A nanobody against the damage-inducible protein DinB

The nanobody covers a patch of the damage-inducible protein DinB formed by two helical stretches and the short loop between them. Tyrosine, phenylalanine and methionine side chains offer a nonpolar surface, and several glutamates lie alongside. All structures and effects on binding described here are computed rather than measured, and may be mistaken.

Target sequence: MIESVFKHIDVAVTSLIDICDQLSEEDLALTPIEGKRSVGELLSHLSLICRADVYISEGATEEEMTMFYEMNHPRTLSEVKQSLAENRMYLYQRYRQFNTEELLKVTDSYWGASYSRLEWLLEMMGHIYHHRGQLYTMLTLEGIEPGVVLFA

Starting nanobody: EVQLVESGGGLVQPGGSLRLSCAASGFPFSRFAVAWYRQAPGKGRELVAGILLRVVTEYADSVKGRFTISRDNAKNTLYLQMNSLRPEDTAVYYCAAVDKVKDSSGSRYSYWGQGTLVTVSS

Predicted structure:
């Protein structure tokens, strides 16, 4: 069951790594939408989703997540790619440990959302794809066409 | 009253080790997120290591592989084992407990110790 979700998470993570391979470090400063994240800030955020959302789904408080983000701040393309790969592996290893009863257990986010662990995994996939779409749009606005496979 | 008291700082050669301790009292230590921060001369306070979700350890990139955070809930004590110390690790180190509840201003609230000085110098 979880393997089907991870097939699509892997498509997202692999495509994000491929996008990084098409960028230069100077592209990270691009801010195509005033008042919004730069390309680098969005990539940093994307690279942390798999780990951050596990912590949130396991009951991390807003204050604990602030601490996590303060300590985890990938700043270069190499660091973003490493973070993407490591955090995807973390998510997989965490979810492999759950039996069916554990996957159906409901947990709450600090802002009050209630999902089973399986529903959290689907939310994590959707979260990555949402921001990948945002990233690709931002790059397009800057005239960058990465030419990567987005759906395999 | 909440108290956090750091100890174990001192002067050490580059490549050396120190173990910091933080004795906690006045709150339910085992249920709080706890952290070590440091402040180098002329710089802001930075987060070094934390224990989240009671058991999950996180580290700043600058200390990964060299520092180990741990807690002993029976003794209400937080530790920081610092190995392979470098001159850039020189700072006052602070123990902190991170509150789950925002204060009346909407800010994250934390309890702080008074700090212990670590100097890494030849």
């Amino acid at each position: 069951m979880i393997e089907s979700v991870f097939k699509h998470i892997d498509v997202a993570v692999t495509s994000l790594i491929d996008i990084c391979d098409q960028l230069s470090e100077e592209d990270l400063a691009l801010t195509p939408i005033e008042g919004k994240r730069s390309v680098g800030e969005l990539l940093s955020h994307l690279s942390l989703i798999c780990r951050a959302d596990v912590y949130i789904s396991e009951g991390a408080t807003e204050e604990e997540m602030t601490m996590f983000y303060e300590m985890n701040h990938p700043r270069t393309l190499s660091e973003v790619k490493q973070s993407l790969a490591e955090n995807r592996m973390y998510l997989y290893q965490r979810y492999r440990q759950f039996n069916t009863e554990e996957l159906l257990k409901v947990t709450d986010s600090y802002w009050g959302a209630s999902y089973s662990r399986l529903e959290w995994l689907l939310e994590m996939m959707g979260h990555i794809y949402h921001h990948r779409g945002q990233l690709y749009t931002m790059l397009t606005l800057e005239g960058i066409e990465p030419g990567v496979v987005l759906f395999a | 009253e909440v108290q956090l008291v750091e100890s174990g700082g001192g002067l050490v050669q580059p490549g050396g080790s120190l173990r910091l301790s933080c004795a906690a009292s006045g709150f339910p230590f085992s249920r709080f997120a706890v952290a070590w921060y440091r402040q180098a001369p002329g710089k802001g306070r930075e987060l070094v290591a934390g224990i989240l979700l009671r058991v999950v350890t996180e580290y700043a990139d600058s200390v990964k592989g060299r520092f180990t955070i741990s807690r002993d809930n029976a003794k209400n004590t937080l530790y920081l084992q610092m190995n392979s110390l470098r001159p850039e690790d020189t700072a006052v180190y602070y123990c902190a407990a991170v509150d789950k509840v925002k204060d009346s201003s909407g800010s994250r609230y934390s309890y702080w110790g008074q700090g212990t000085l670590v100097t890494v110098s030849s």

At the start, the binder's CDR2 loop lies against target Tyr55 and its neighbours, while CDR3 reaches the acidic stretch around target Glu63. Each chain is numbered sequentially, without an antibody numbering scheme. Every mutant is made from, and compared with, the working design, meaning the best so far.

The first mutant changes alanine 35 to tyrosine and leucine 52 to tyrosine. Binder Ala35, in CDR1, grazes target Met67, while Leu52, in CDR2, rests against target Tyr55, Glu64 and Met67. The pair is predicted to weaken binding greatly. No reliable pose emerges. The rings may be too bulky, but their effects cannot be separated here.

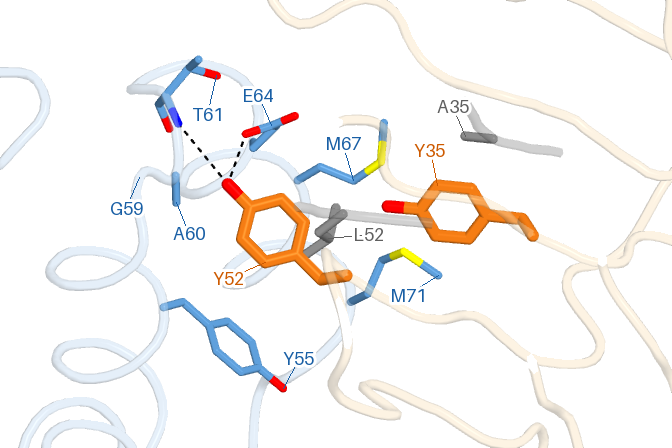
Leucine 52 to tyrosine and alanine 35 to tyrosine near target Tyr55, Glu64 and Met67, with old side chains gray, new ones orange and target residues blue. Each close-up shows one of several predicted models, with close polar atoms joined by dashes; some don't hold up in repeat predictions, and the text doesn't count them.

Arginine 54 to leucine replaces a CDR2 residue that only brushes target Glu64. This mutant is a better predicted binder and becomes the working design. The leucine makes equally little contact. Elsewhere, binder Arg108 gains a salt bridge to target Glu63, binder Lys102 loses one to target Glu62, and binder Leu52 leaves target Tyr55. These mixed shifts do not clearly explain the gain.

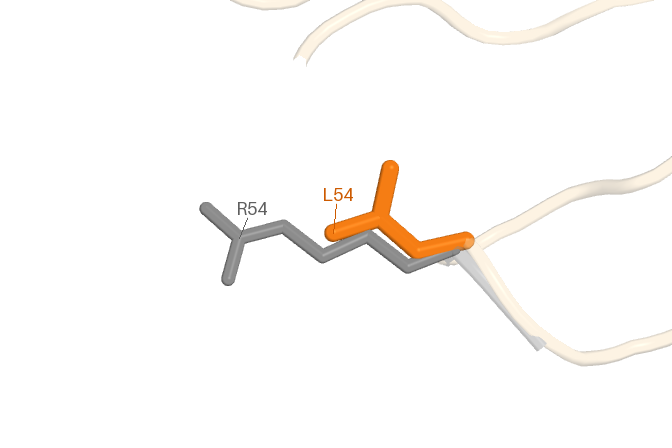
Arginine 54 to leucine, with no target residue close enough to be drawn.

Leucine 52 to tyrosine is next made alone, at a site now touching target Glu64, Met67 and Phe68. The modelled interaction gets much weaker, and the binder cannot be placed with confidence. Leucine probably fits a snug, largely nonpolar space that cannot take a rigid ring with a hydroxyl.

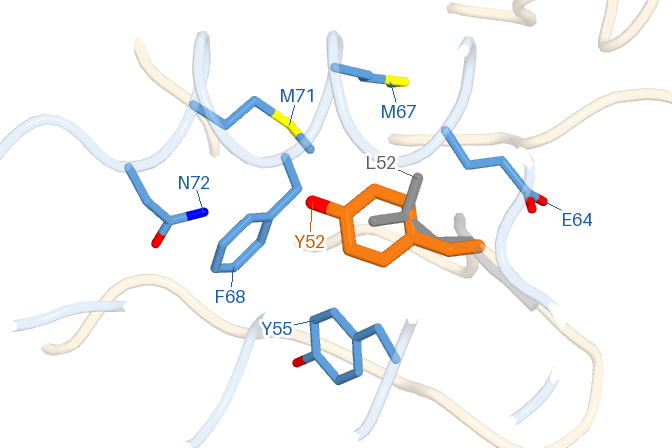
Leucine 52 to tyrosine, with target Tyr55, Glu64, Met67 and Phe68.

Alanine 35 to tyrosine, also alone, enlarges the side chain at the edge of target Met67. It comes out far behind in the prediction, with no dependable pose. Despite its slight contact, alanine may occupy a place with little spare room.

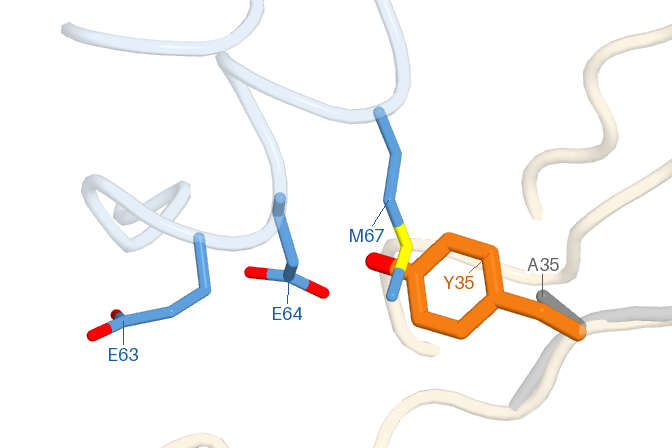
Alanine 35 to tyrosine, laid onto the earlier design's pose beside target Glu63, Glu64 and Met67.

Alanine 35 to asparagine puts a more modest, polar group by the same methionine. The result is a much poorer predicted binder. Asparagine still only skims target Met67, so the contacts give no explanation, although both replacements fit a need for a small residue.

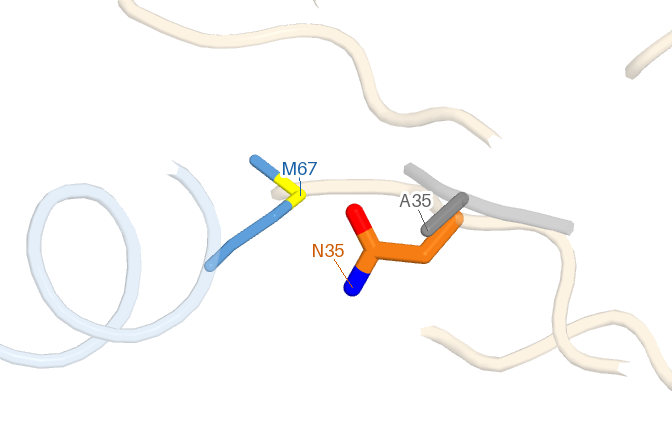
Alanine 35 to asparagine, with target Met67.

Glutamate 58 to tyrosine alters a CDR2 residue that hydrogen-bonds to target Tyr55 and Asn72 and lies against Tyr55, Phe68 and Met71. Predicted binding weakens sharply, and no convincing complex forms. The carboxylate probably anchors this edge through hydrogen bonds that a longer phenol side chain cannot reproduce.

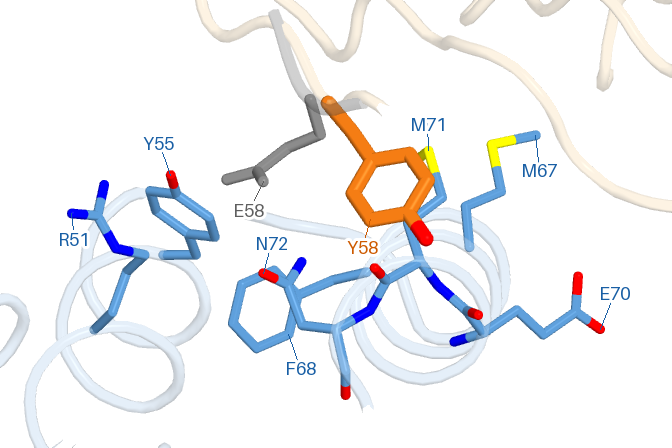
Glutamate 58 to tyrosine, laid onto the earlier design's pose with target Tyr55, Phe68, Met71 and Asn72.

The next mutant combines leucine 53 to glycine with arginine 108 to leucine. Binder Leu53 covers target Tyr55, Glu58, Gly59 and Ala60 and makes a backbone hydrogen bond to Glu64. Arg108, in CDR3, touches target Thr61 and pairs with Glu63. Together the substitutions come out far behind in the prediction, leaving the pose uncertain. Lost nonpolar contact, a looser backbone and the missing charge could each contribute.

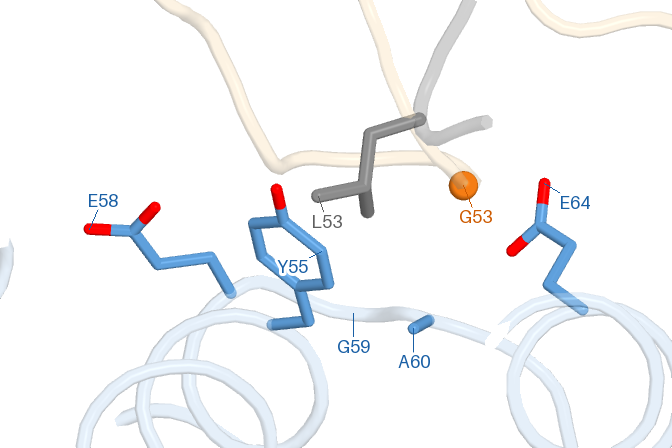
Leucine 53 to glycine, with target Tyr55, Glu58, Gly59, Ala60 and Glu64.

Arginine 108 to serine shortens the side chain that meets target Thr61 and Glu63. Predicted binding is essentially unchanged, and the working design keeps arginine. Serine hydrogen-bonds to Glu63, which may compensate for the lost salt bridge.

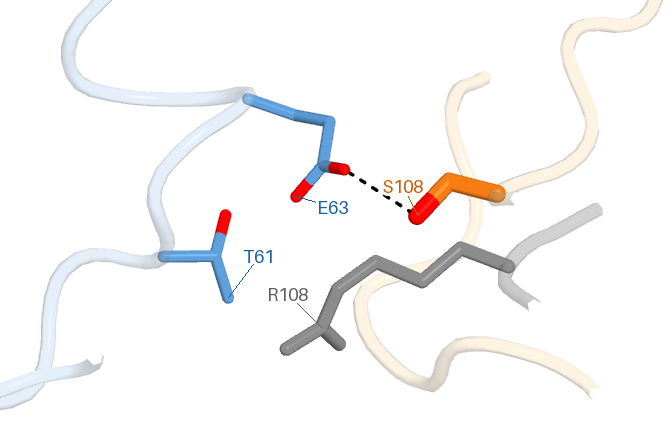
Arginine 108 to serine, with target Thr61 and Glu63.

Threonine 57 to proline comes together with lysine 100 to arginine. Binder Thr57 has no lasting target contact, whereas Lys100, in CDR3, touches target Thr61 and forms a salt bridge with Glu64. The modelled interaction gets much stronger, and both substitutions enter the working design. Arginine keeps the salt bridge, lies against Glu64 and adds a hydrogen bond to the backbone of target Gly59. Binder Leu52 also regains target Tyr55. The broad guanidinium group may suit two partners at once, while proline, without steady contact of its own, may stiffen CDR2. Neither can be credited alone.

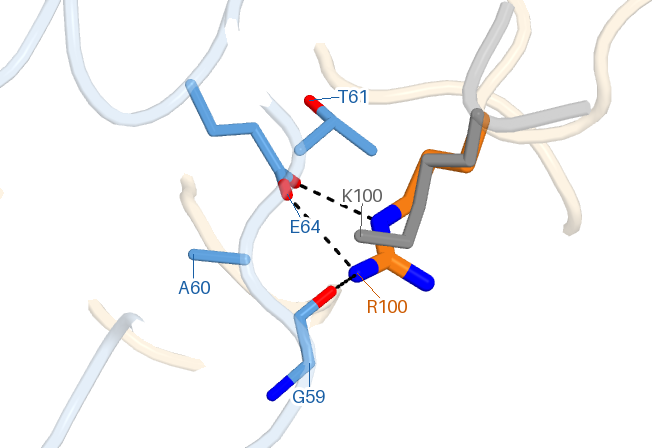
Lysine 100 to arginine, with target Gly59, Ala60, Thr61 and Glu64.

Serine 107 to lysine adds a charge at a CDR3 position that has no persistent contact with DinB. The mutant comes out about level in the prediction and is not kept. Lysine finds no steady partner either, suggesting that positive charge needs precise placement to help.

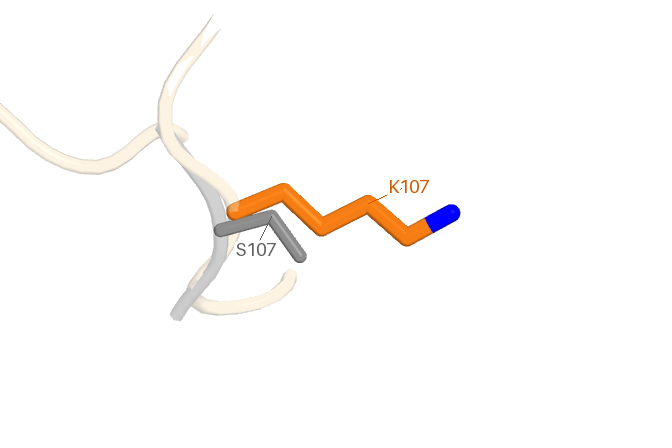
Serine 107 to lysine, with no target residue near enough to be drawn.

Arginine 100 to isoleucine replaces the side chain linking target Gly59 and Glu64. This is predicted to weaken binding severely, and no trustworthy pose remains. A branched hydrocarbon can supply neither the hydrogen bond nor the salt bridge, which probably accounts for some of the loss.

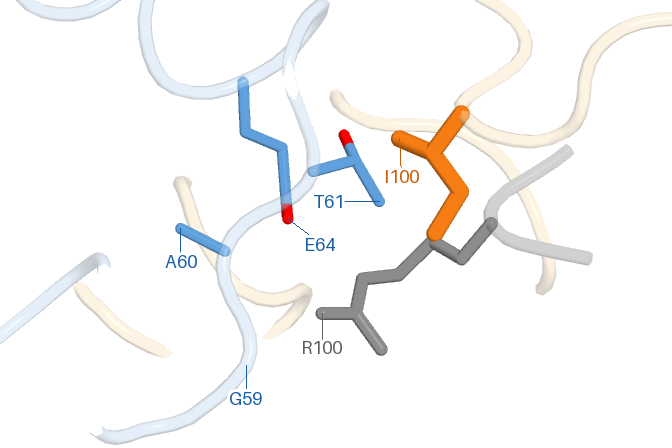
Arginine 100 to isoleucine, with target Gly59, Ala60, Thr61 and Glu64.

Leucine 53 to valine shortens the residue covering target Tyr55 and Glu58 through Ala60. The mutant is a far poorer predicted binder. Valine retains the backbone hydrogen bond and most contacts but loses target Glu58. Binder Leu52 and Val56 both leave target Tyr55, while binder Leu54 moves against target Tyr55, Glu58 and Arg94. Leucine's reach therefore seems to determine how the whole loop sits.

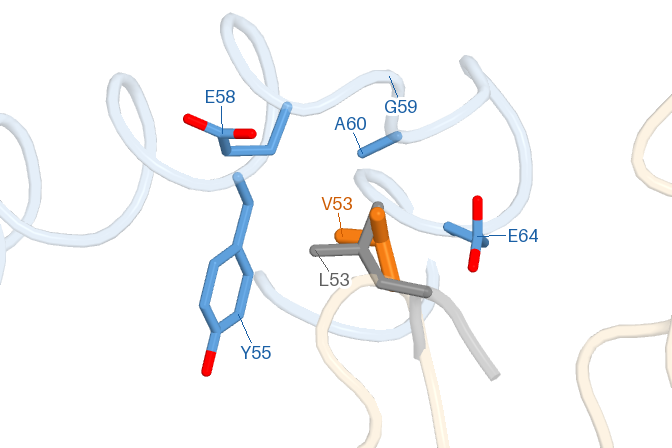
Leucine 53 to valine, with target Tyr55, Glu58, Gly59, Ala60 and Glu64.

Alanine 33 to leucine is paired with arginine 108 to serine. Binder Ala33, in CDR1, sits against target Glu64, and Arg108 meets target Thr61 and Glu63. The modelled interaction gets weaker. Leucine touches target Glu64 and Met67, serine scarcely reaches Glu63, and binder Lys102 gains a salt bridge to that glutamate. Since the serine was neutral in an earlier design, crowding by leucine is the likelier cause, though it is not tested alone.

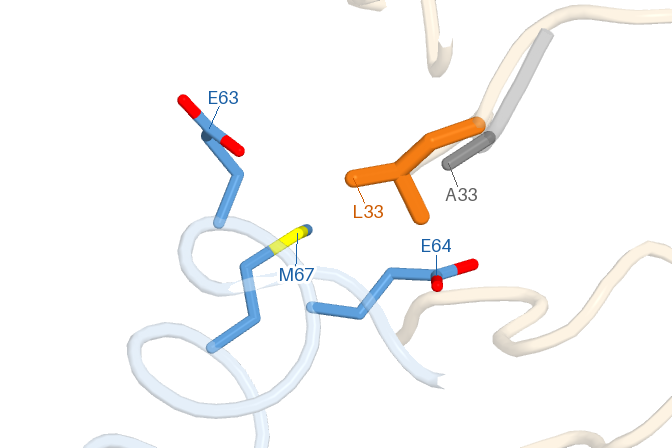
Alanine 33 to leucine, with target Glu63, Glu64 and Met67.

Arginine 100 to threonine places a short polar residue at the link to target Gly59 and Glu64. It comes out behind in the prediction. Threonine makes only glancing contact with target Thr61 and Glu64, and apparently lacks the length and charge to stand in for arginine.

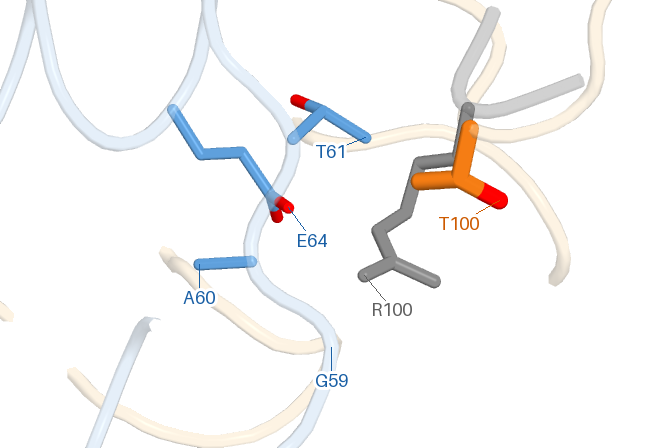
Arginine 100 to threonine, with target Gly59, Ala60, Thr61 and Glu64.

Leucine 53 to lysine and arginine 100 to glycine together alter two residues that each contact target Gly59 and Glu64. Predicted binding is far weaker, with no well-defined arrangement of the partners. Putting a charge in leucine's place and deleting arginine's polar contacts may both be costly.

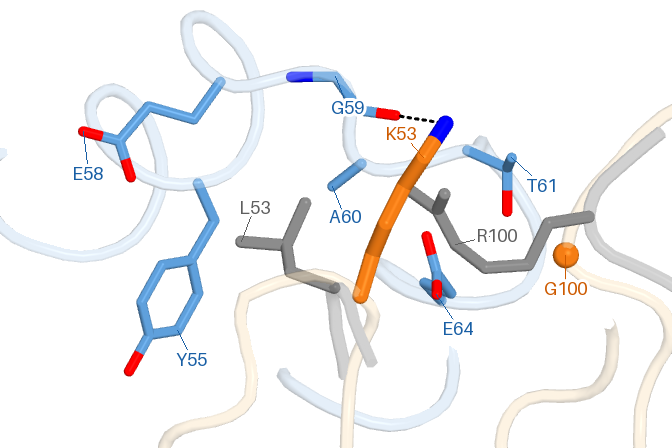
Leucine 53 to lysine and arginine 100 to glycine, with target Tyr55, Glu58, Gly59 and Glu64.

Isoleucine 51 to tyrosine accompanies leucine 52 to arginine in CDR2. Binder Ile51 lightly touches target Glu64, and Leu52 nestles among target Tyr55, Glu64, Met67 and Phe68. This mutant is a much poorer predicted binder and has no reliable pose. A buried charge at position 52 is a plausible cause, but the ring at 51 could also distort the loop.

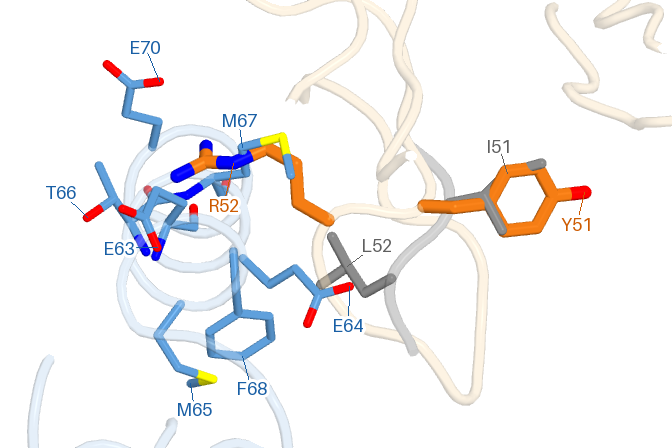
Leucine 52 to arginine and isoleucine 51 to tyrosine, laid onto the earlier design's pose with target Glu64, Met67 and Phe68.

The best design overall carries arginine 54 to leucine, threonine 57 to proline and lysine 100 to arginine. It is a far better predicted binder than the start, and its interface is modelled with confidence.

Final nanobody: EVQLVESGGGLVQPGGSLRLSCAASGFPFSRFAVAWYRQAPGKGRELVAGILLLVVPEYADSVKGRFTISRDNAKNTLYLQMNSLRPEDTAVYYCAAVDRVKDSSGSRYSYWGQGTLVTVSS

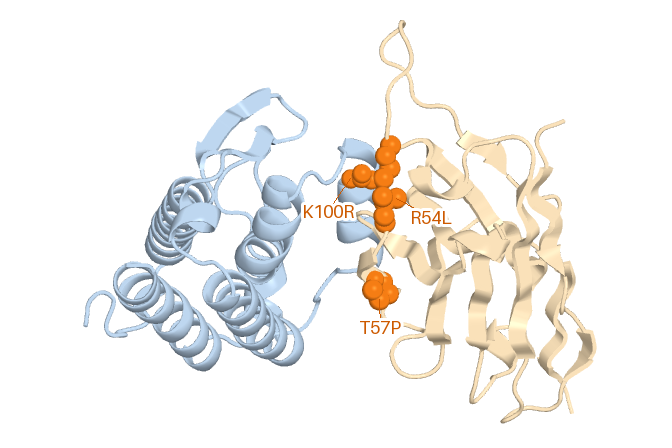
The final complex, with the target pale blue, the binder pale orange and side chains that differ from the start as orange spheres.

On this face of DinB, the predictions favor closely fitted nonpolar contacts flanked by well-placed polar ones. Binder Leu52 and Leu53 cover target Tyr55, Met67, Phe68 and the connecting loop, supported by binder Val56 and framework Leu47. A glutamate at binder position 58 supplies hydrogen bonds to target Tyr55 and Asn72, and an arginine at binder position 100 spans target Glu64 and the Gly59 backbone. The favored binder also carries Leu54 and Pro57, though neither makes much contact. Its position 107 tolerates lysine, and 108 tolerates serine.

The predictions argue against enlarging binder Ala35 and probably Ala33, placing tyrosine at 52 or 58, shortening Leu53, or putting a short, uncharged side chain at 100.